# A nanobody against archaeal nascent polypeptide-associated complex protein

The binder covers a largely hydrophobic surface of the archaeal nascent polypeptide-associated complex protein: an N-terminal loop, a methionine-rich helical stretch and neighboring strands. All structures and outcomes here are computed from modeled complexes, not measured.

Target: MFPGLGGMDPRKMKMMMRQLGIKSEDLAANSVIFELEGSRLVIENPQVTVIDMGGQKTYTVVGKAREEKTAGESGEAAESGTGEEGIPESDVEMVAGQAKVSAKKARKALEETGGDIAEAIEKLSGK

Starting nanobody: QVQLQESGGGLVQAGSSLRLACAATGSISLILFMGWYRQAPGKQRGMVAIITRLGTTAYADSVKGRFTISRDNAKNTVYLQMNSLKPEDTATYYCHAFVNEAINGRLEFVDYWGQGTQVTVSS

Backbone model:
């Protein structure tokens, strides 16, 4: 072994960990989720190592995270099928044209009025 | 990645004291333990003292009672106080860090070494 040429024998280092009371294990996890304020980070199929040192566990997570906004942030309802299937695009166009607003505002007004075109137009026209 | 920078070596007379310091930078949160190893010419590198993040220590028998390893967590620096130095303590002293970090998307156990600092104890 020469200075600067690389690491020590890995087996000797693992034995040193045992002597120092450091335990390690791989944790087979399907995902890791960090719940943040207003969002969460999701890591699918991560590699997770648990290090137990003096009763304190440290989890090291390796993987690609994606961010999701969580429920509880205002205005971010899931759009799966409701805005697209329950409200025809022709109705959105009609409301947008009549009220002189964007399609996005027209769809939102239709969602808020349960698909009622007349009520959505009245809402957007300032009544 | 961890970088280690040693200081404090030198030439002293037998019975004297020295204090070595090793500052760690980089991925320091991933360090499991740090320590000091030494190597005299023609000899294999041997453990001197080790300290974990939580302060658990281990010492070689030849230095027990004379050397003290300590850690300043705020500075990420490990110290070796060497008292009652003997000519047989003459060696190059290397700082070492043992780390669990990501290498090519996998967690690996990795050693990092400093460049070494010379301690020479004259009789």

Numbering is sequential along each chain, not by an antibody scheme. Every replacement is in the binder, and each step is compared with the best design so far, initially the starting nanobody.

## Step 1: L32→F and A102→S

With L32→F and A102→S, the complex is predicted to be far less stable. Originally, L32 in CDR1 rests on target I51 and M53, and A102 in CDR3 on target V62. The variant has no reliable binding pose, so its contacts explain nothing. Both are dropped.

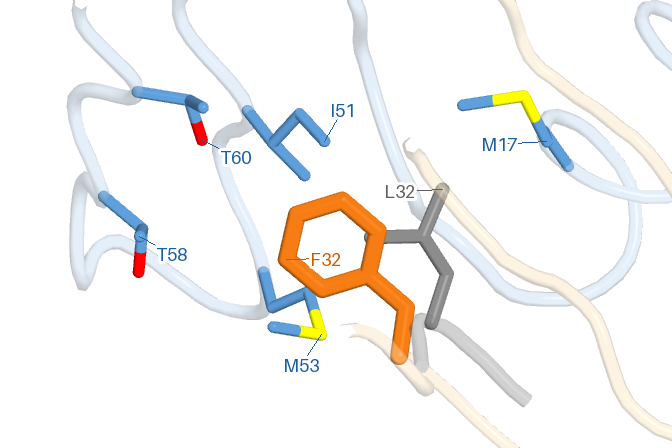
L32→F near target M17, I51 and M53, with the old side chain gray, the new one orange and target residues blue. Dashes in these pictures mark polar contacts in a single prediction; only those that persist from model to model count as bonds in the text.

## Step 2: R106→E

As for R106→E, modeled binding is about unchanged. This CDR3 arginine only grazes target Q47, and glutamate grazes Q47 and V62, so the charge probably matters little. Arginine stays.

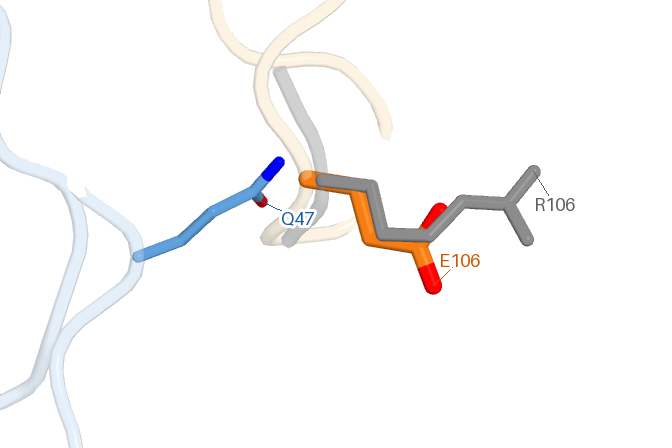
R106→E beside target Q47.

## Step 3: L32→I and F33→Y

L32→I with F33→Y is probably indistinguishable in predicted binding. Binder residue 32 shifts from target I51 and M53 to I22. Residue 33 keeps target M16 and L20, trades I22 for M17 and hydrogen-bonds to the M13 backbone. Gains and losses may cancel, and neither replacement is kept.

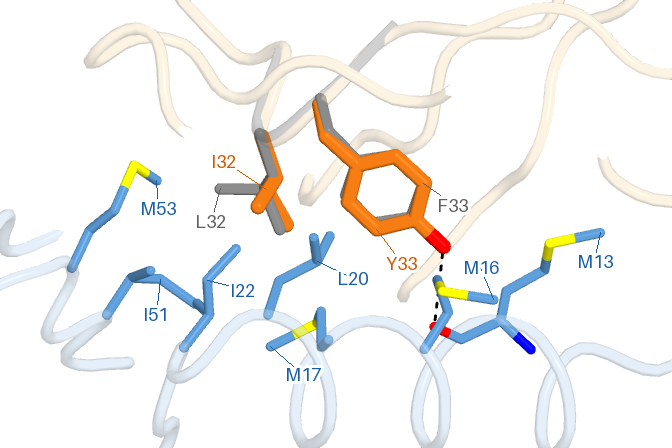
L32→I and F33→Y among target M13, M16, L20, I22 and I51.

## Step 4: A58→N and F98→V

The computed affinity of the A58→N, F98→V variant comes out ahead, and both carry forward. Binder residue 58 in CDR2 remains marginal, brushing target L20. In CDR3, valine keeps phenylalanine's contact with target M13 but releases M17, while binder D111 gains a backbone hydrogen bond with target G6. A smaller residue may let the loop settle, though neither replacement is isolated.

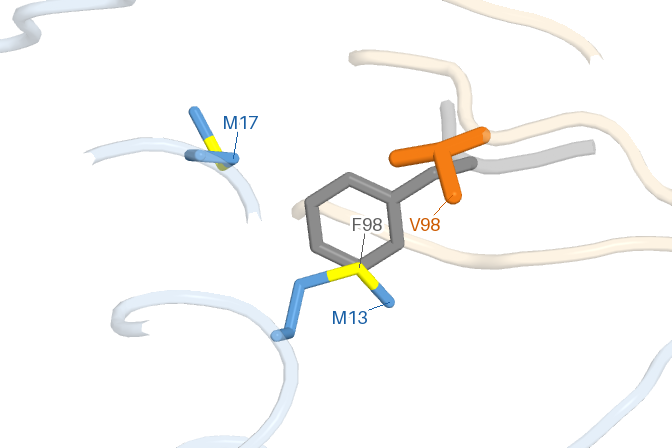
F98→V beside target M13 and M17.

## Step 5: T52→I and R53→S

Given T52→I and R53→S, the complex is expected to be about as stable as before. These CDR2 positions still touch target L20 and M53, respectively, suggesting some tolerance in size and polarity. Neither replacement is retained.

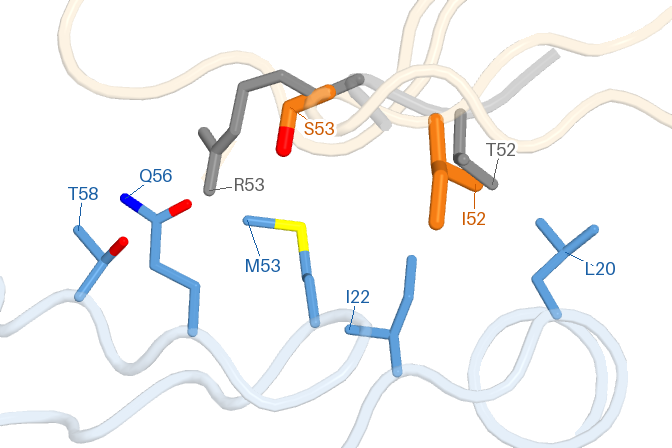
T52→I and R53→S near target L20 and M53.

## Step 6: L54→I and V99→L

With L54→I and V99→L, the nanobody is predicted to bind more tightly, and both carry forward. Binder residue 54 stays on target M53, and residue 99 makes no lasting target contact either way. Binder L30 and N100 newly reach target T58 and T60, respectively, so the benefit may be indirect.

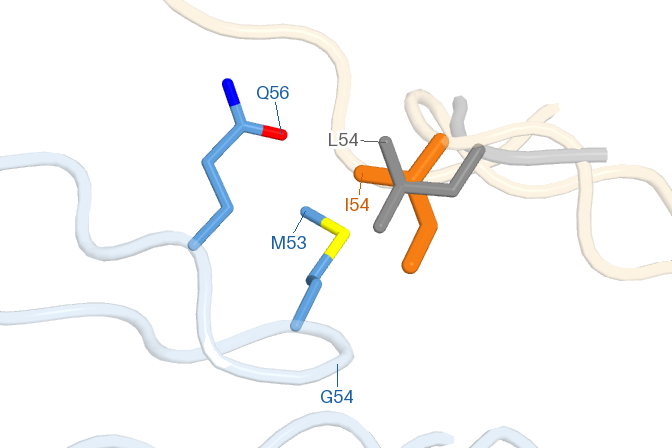
L54→I near target M53, G54 and Q56.

## Step 7: I54→L and V98→L

I54→L with V98→L is probably looser in modeled binding, and both are dropped. The leucines add contacts, 54 with target Q56 and 98 with M17, but binder L32 loses target M53 and binder F33 loses I22. Extra bulk at 98 may displace CDR1, consistent with step 4, although the reversion at 54 could also be responsible.

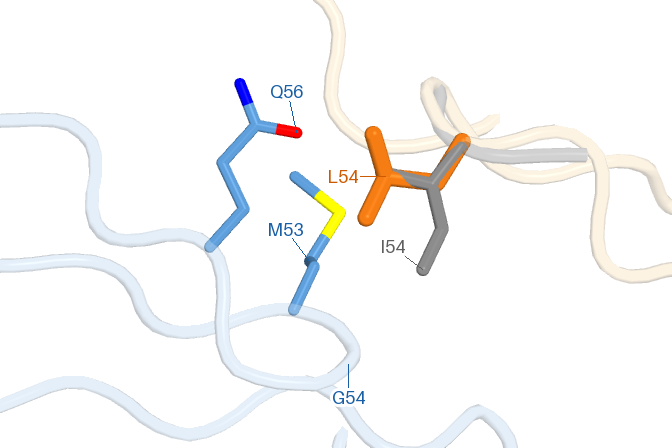
I54→L near target M53, G54 and Q56.

## Step 8: N100→K and Y112→K

The predicted affinity of the N100→K, Y112→K variant falls far behind. In CDR3, N100 touches target I51 and hydrogen-bonds to T60, whereas lysine bonds to T49 instead. Binder Y112 covers target G4 and L5, which lysine fails to hold. Long charged chains plausibly suit these uncharged patches poorly, and both are discarded.

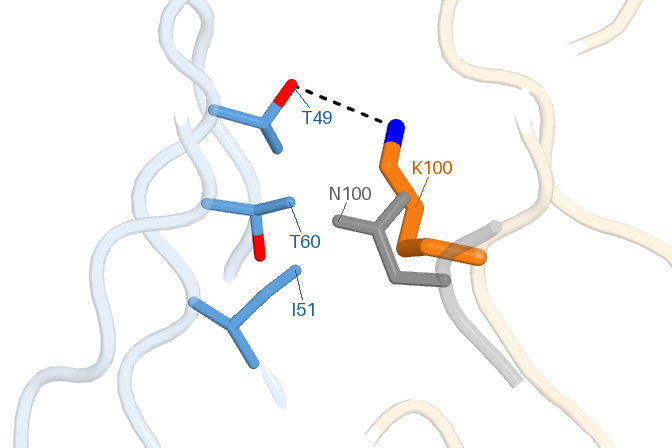
N100→K near target T49, I51 and T60.

## Step 9: L107→Y and Y112→L

If the binder takes L107→Y and Y112→L, the modeled complex is less stable. CDR3 residue 107 keeps its backbone hydrogen bond to target Q47 but loses packing against Q47, V48 and V61. Binder L112 still covers target G4 and L5. This points tentatively to the ring at 107 fitting the strands poorly. Neither is kept.

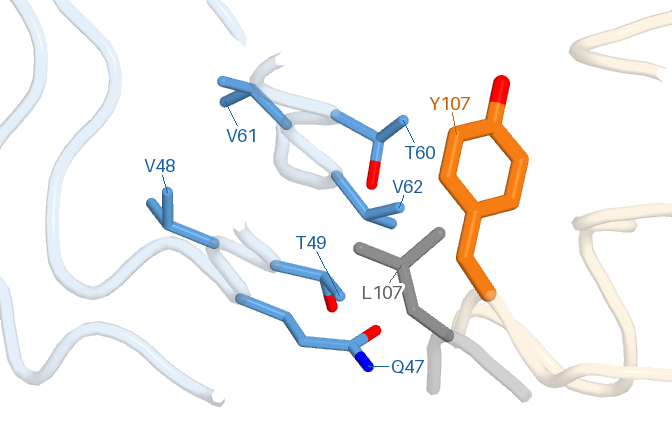
L107→Y against target Q47, V48, T60, V61 and V62.

## Step 10: S29→L

For S29→L, the prediction is tighter binding, and it carries forward. This CDR1 serine has no persistent target contact, while leucine lies against target T60, which binder L30 now reaches too. As the only replacement, it earns the credit, probably by extending hydrophobic cover over the threonine.

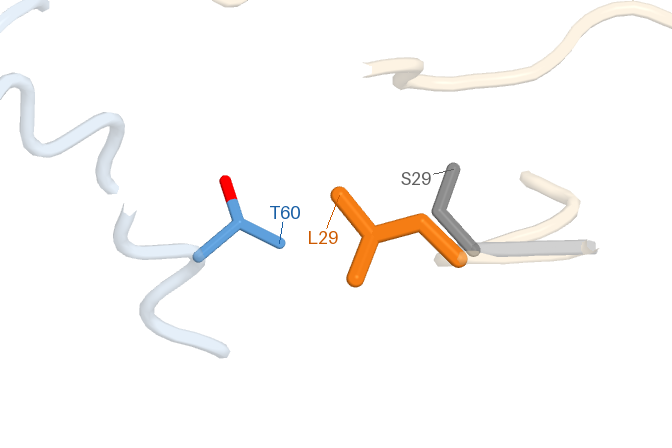
S29→L beside target T60.

## Step 11: R106→H and V110→I

R106→H with V110→I probably leaves computed binding where it is. Histidine hydrogen-bonds to target Q47, perhaps too near solvent to help, and binder residue 110 still only skims target L5 and M13. Neither is adopted.

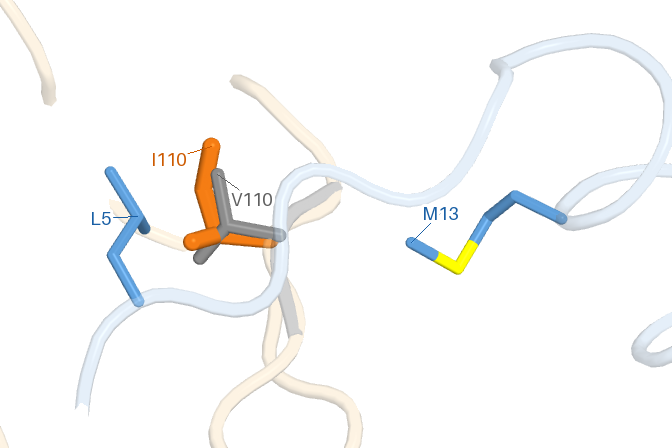
V110→I near target L5 and M13.

## Step 12: L32→V and F109→Q

In expected affinity, the L32→V, F109→Q variant trails far behind. Valine gains target I22 but loses M17 and M53. In CDR3, F109 spans target M13, M17, S24 and I51; glutamine hydrogen-bonds to S24 but loses I51. That bond and a new salt bridge from binder R106 to target D26 apparently cannot offset the lost hydrophobic packing. Both are dropped.

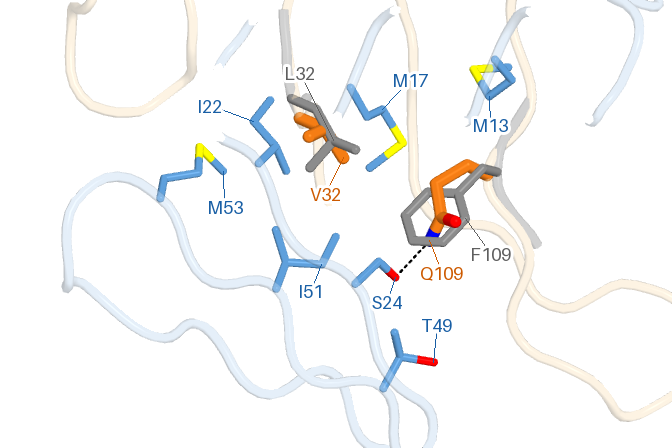
L32→V and F109→Q among target M13, M17, S24, I51 and M53.

## Step 13: L107→S and D111→I

Assuming L107→S and D111→I, the complex is computed to be much less stable. Serine keeps the backbone bond to target Q47 and adds a hydrogen bond to T49, but gives up leucine's strand packing. Isoleucine touches target G7 and M8, yet loses D111's hydrogen bonds to the backbone of G6, G7 and M8. Either loss could be costly, and both replacements are discarded.

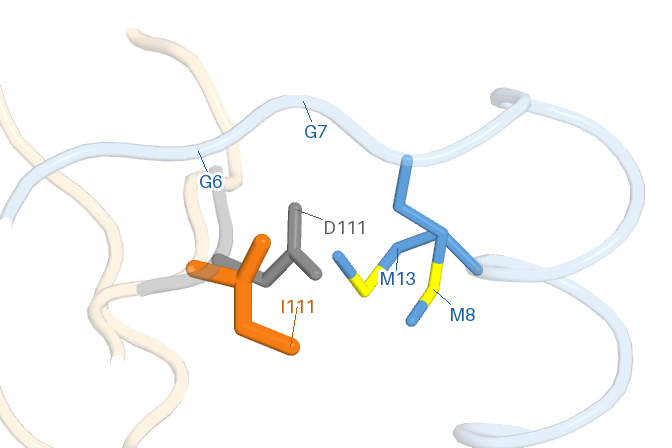
D111→I near target G6, G7, M8 and M13.

## Step 14: L32→W and A102→S

With L32→W and A102→S, predicted binding is far looser. Tryptophan trades target M17 for T58, and binder L29 and L30 lose their strand contacts, suggesting crowding. Serine loses alanine's faint contact with target V62. A102→S also accompanies the aromatic in step 1, so it cannot be cleared. Neither is kept.

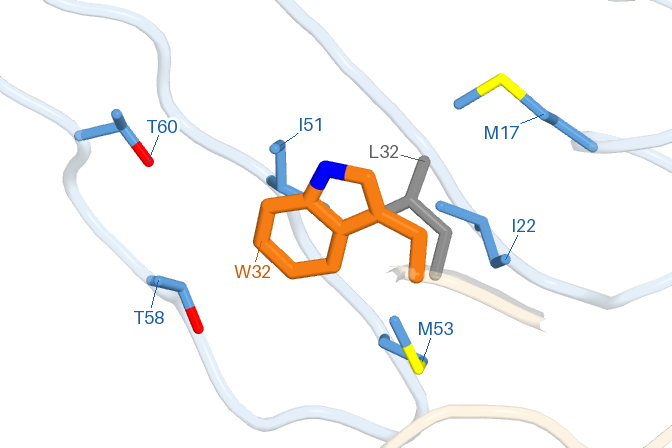
L32→W near target M17, I51, M53, T58 and T60.

## Step 15: F33→Y and N58→S

F33→Y with N58→S is probably equivalent in modeled binding. Tyrosine holds target M16 and L20 but not I22, and binder residue 58 still just brushes L20. As in step 3, the hydroxyl seems tolerated without clear benefit. Neither carries forward.

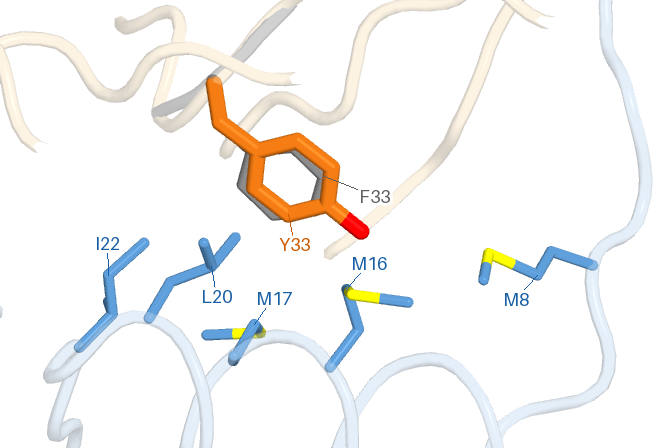
F33→Y near target M16, L20 and I22.

## Step 16: F109→L and V110→G

The computed affinity of the F109→L, V110→G variant comes out far behind. Leucine retains target M13 and M17 but not S24 or I51, and binder N100 loses its hydrogen bond to target T60. Glycine removes little contact but may loosen CDR3. Both are dropped.

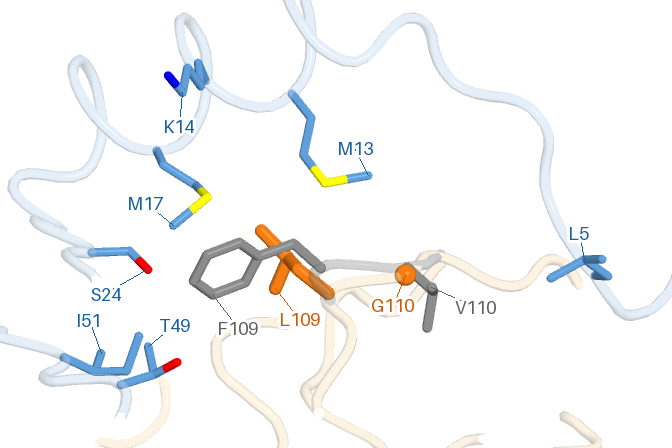
F109→L and V110→G near target L5, M13, M17, S24 and I51.

## The resulting design

The best design overall comes from step 10 and carries S29→L, L54→I, A58→N, F98→V and V99→L. Its interface is modeled confidently, and it is predicted to bind far better than the start.

Final nanobody: QVQLQESGGGLVQAGSSLRLACAATGSILLILFMGWYRQAPGKQRGMVAIITRIGTTNYADSVKGRFTISRDNAKNTVYLQMNSLKPEDTATYYCHAVLNEAINGRLEFVDYWGQGTQVTVSS

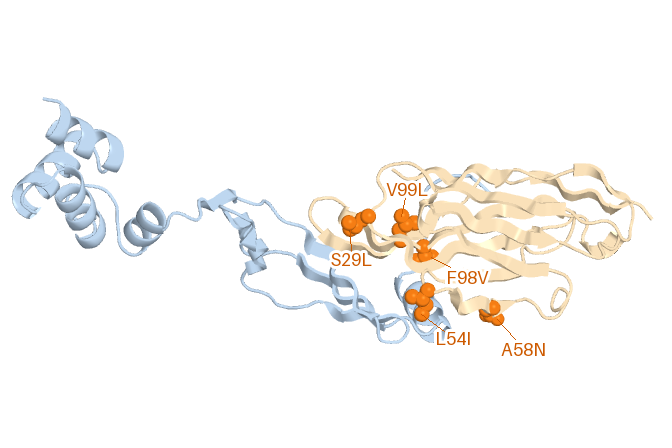
The final complex, with the target pale blue, the binder pale orange and side chains that differ from the start as orange spheres.

## What this target wants

The predictions favor fitted hydrophobic side chains. In CDR1, binder L29 and L30 cover target T60, L32 bridges target M17, I51 and M53, and phenylalanine or tyrosine at 33 covers M16 and L20. In CDR2, binder I54 meets target M53. In CDR3, they favor a small valine at 98 against target M13, leucine at 107 on the strands, phenylalanine at 109 linking helix and strands, and a hydrophobic residue at 112 over target G4 and L5.

Favored polar contacts run from binder N100 to target T60, from D111 to the target's N-terminal backbone, and from the backbone of 107 to target Q47. Binder positions 52, 53, 58 and 106 appear tolerant.

The predictions argue against aromatics at 32, lysines at 100 and 112, tyrosine or serine at 107, smaller residues at 109 and a hydrophobic substitute for D111. These warnings all come from paired replacements, so each is provisional; only leucine at 29 shows a predicted gain on its own.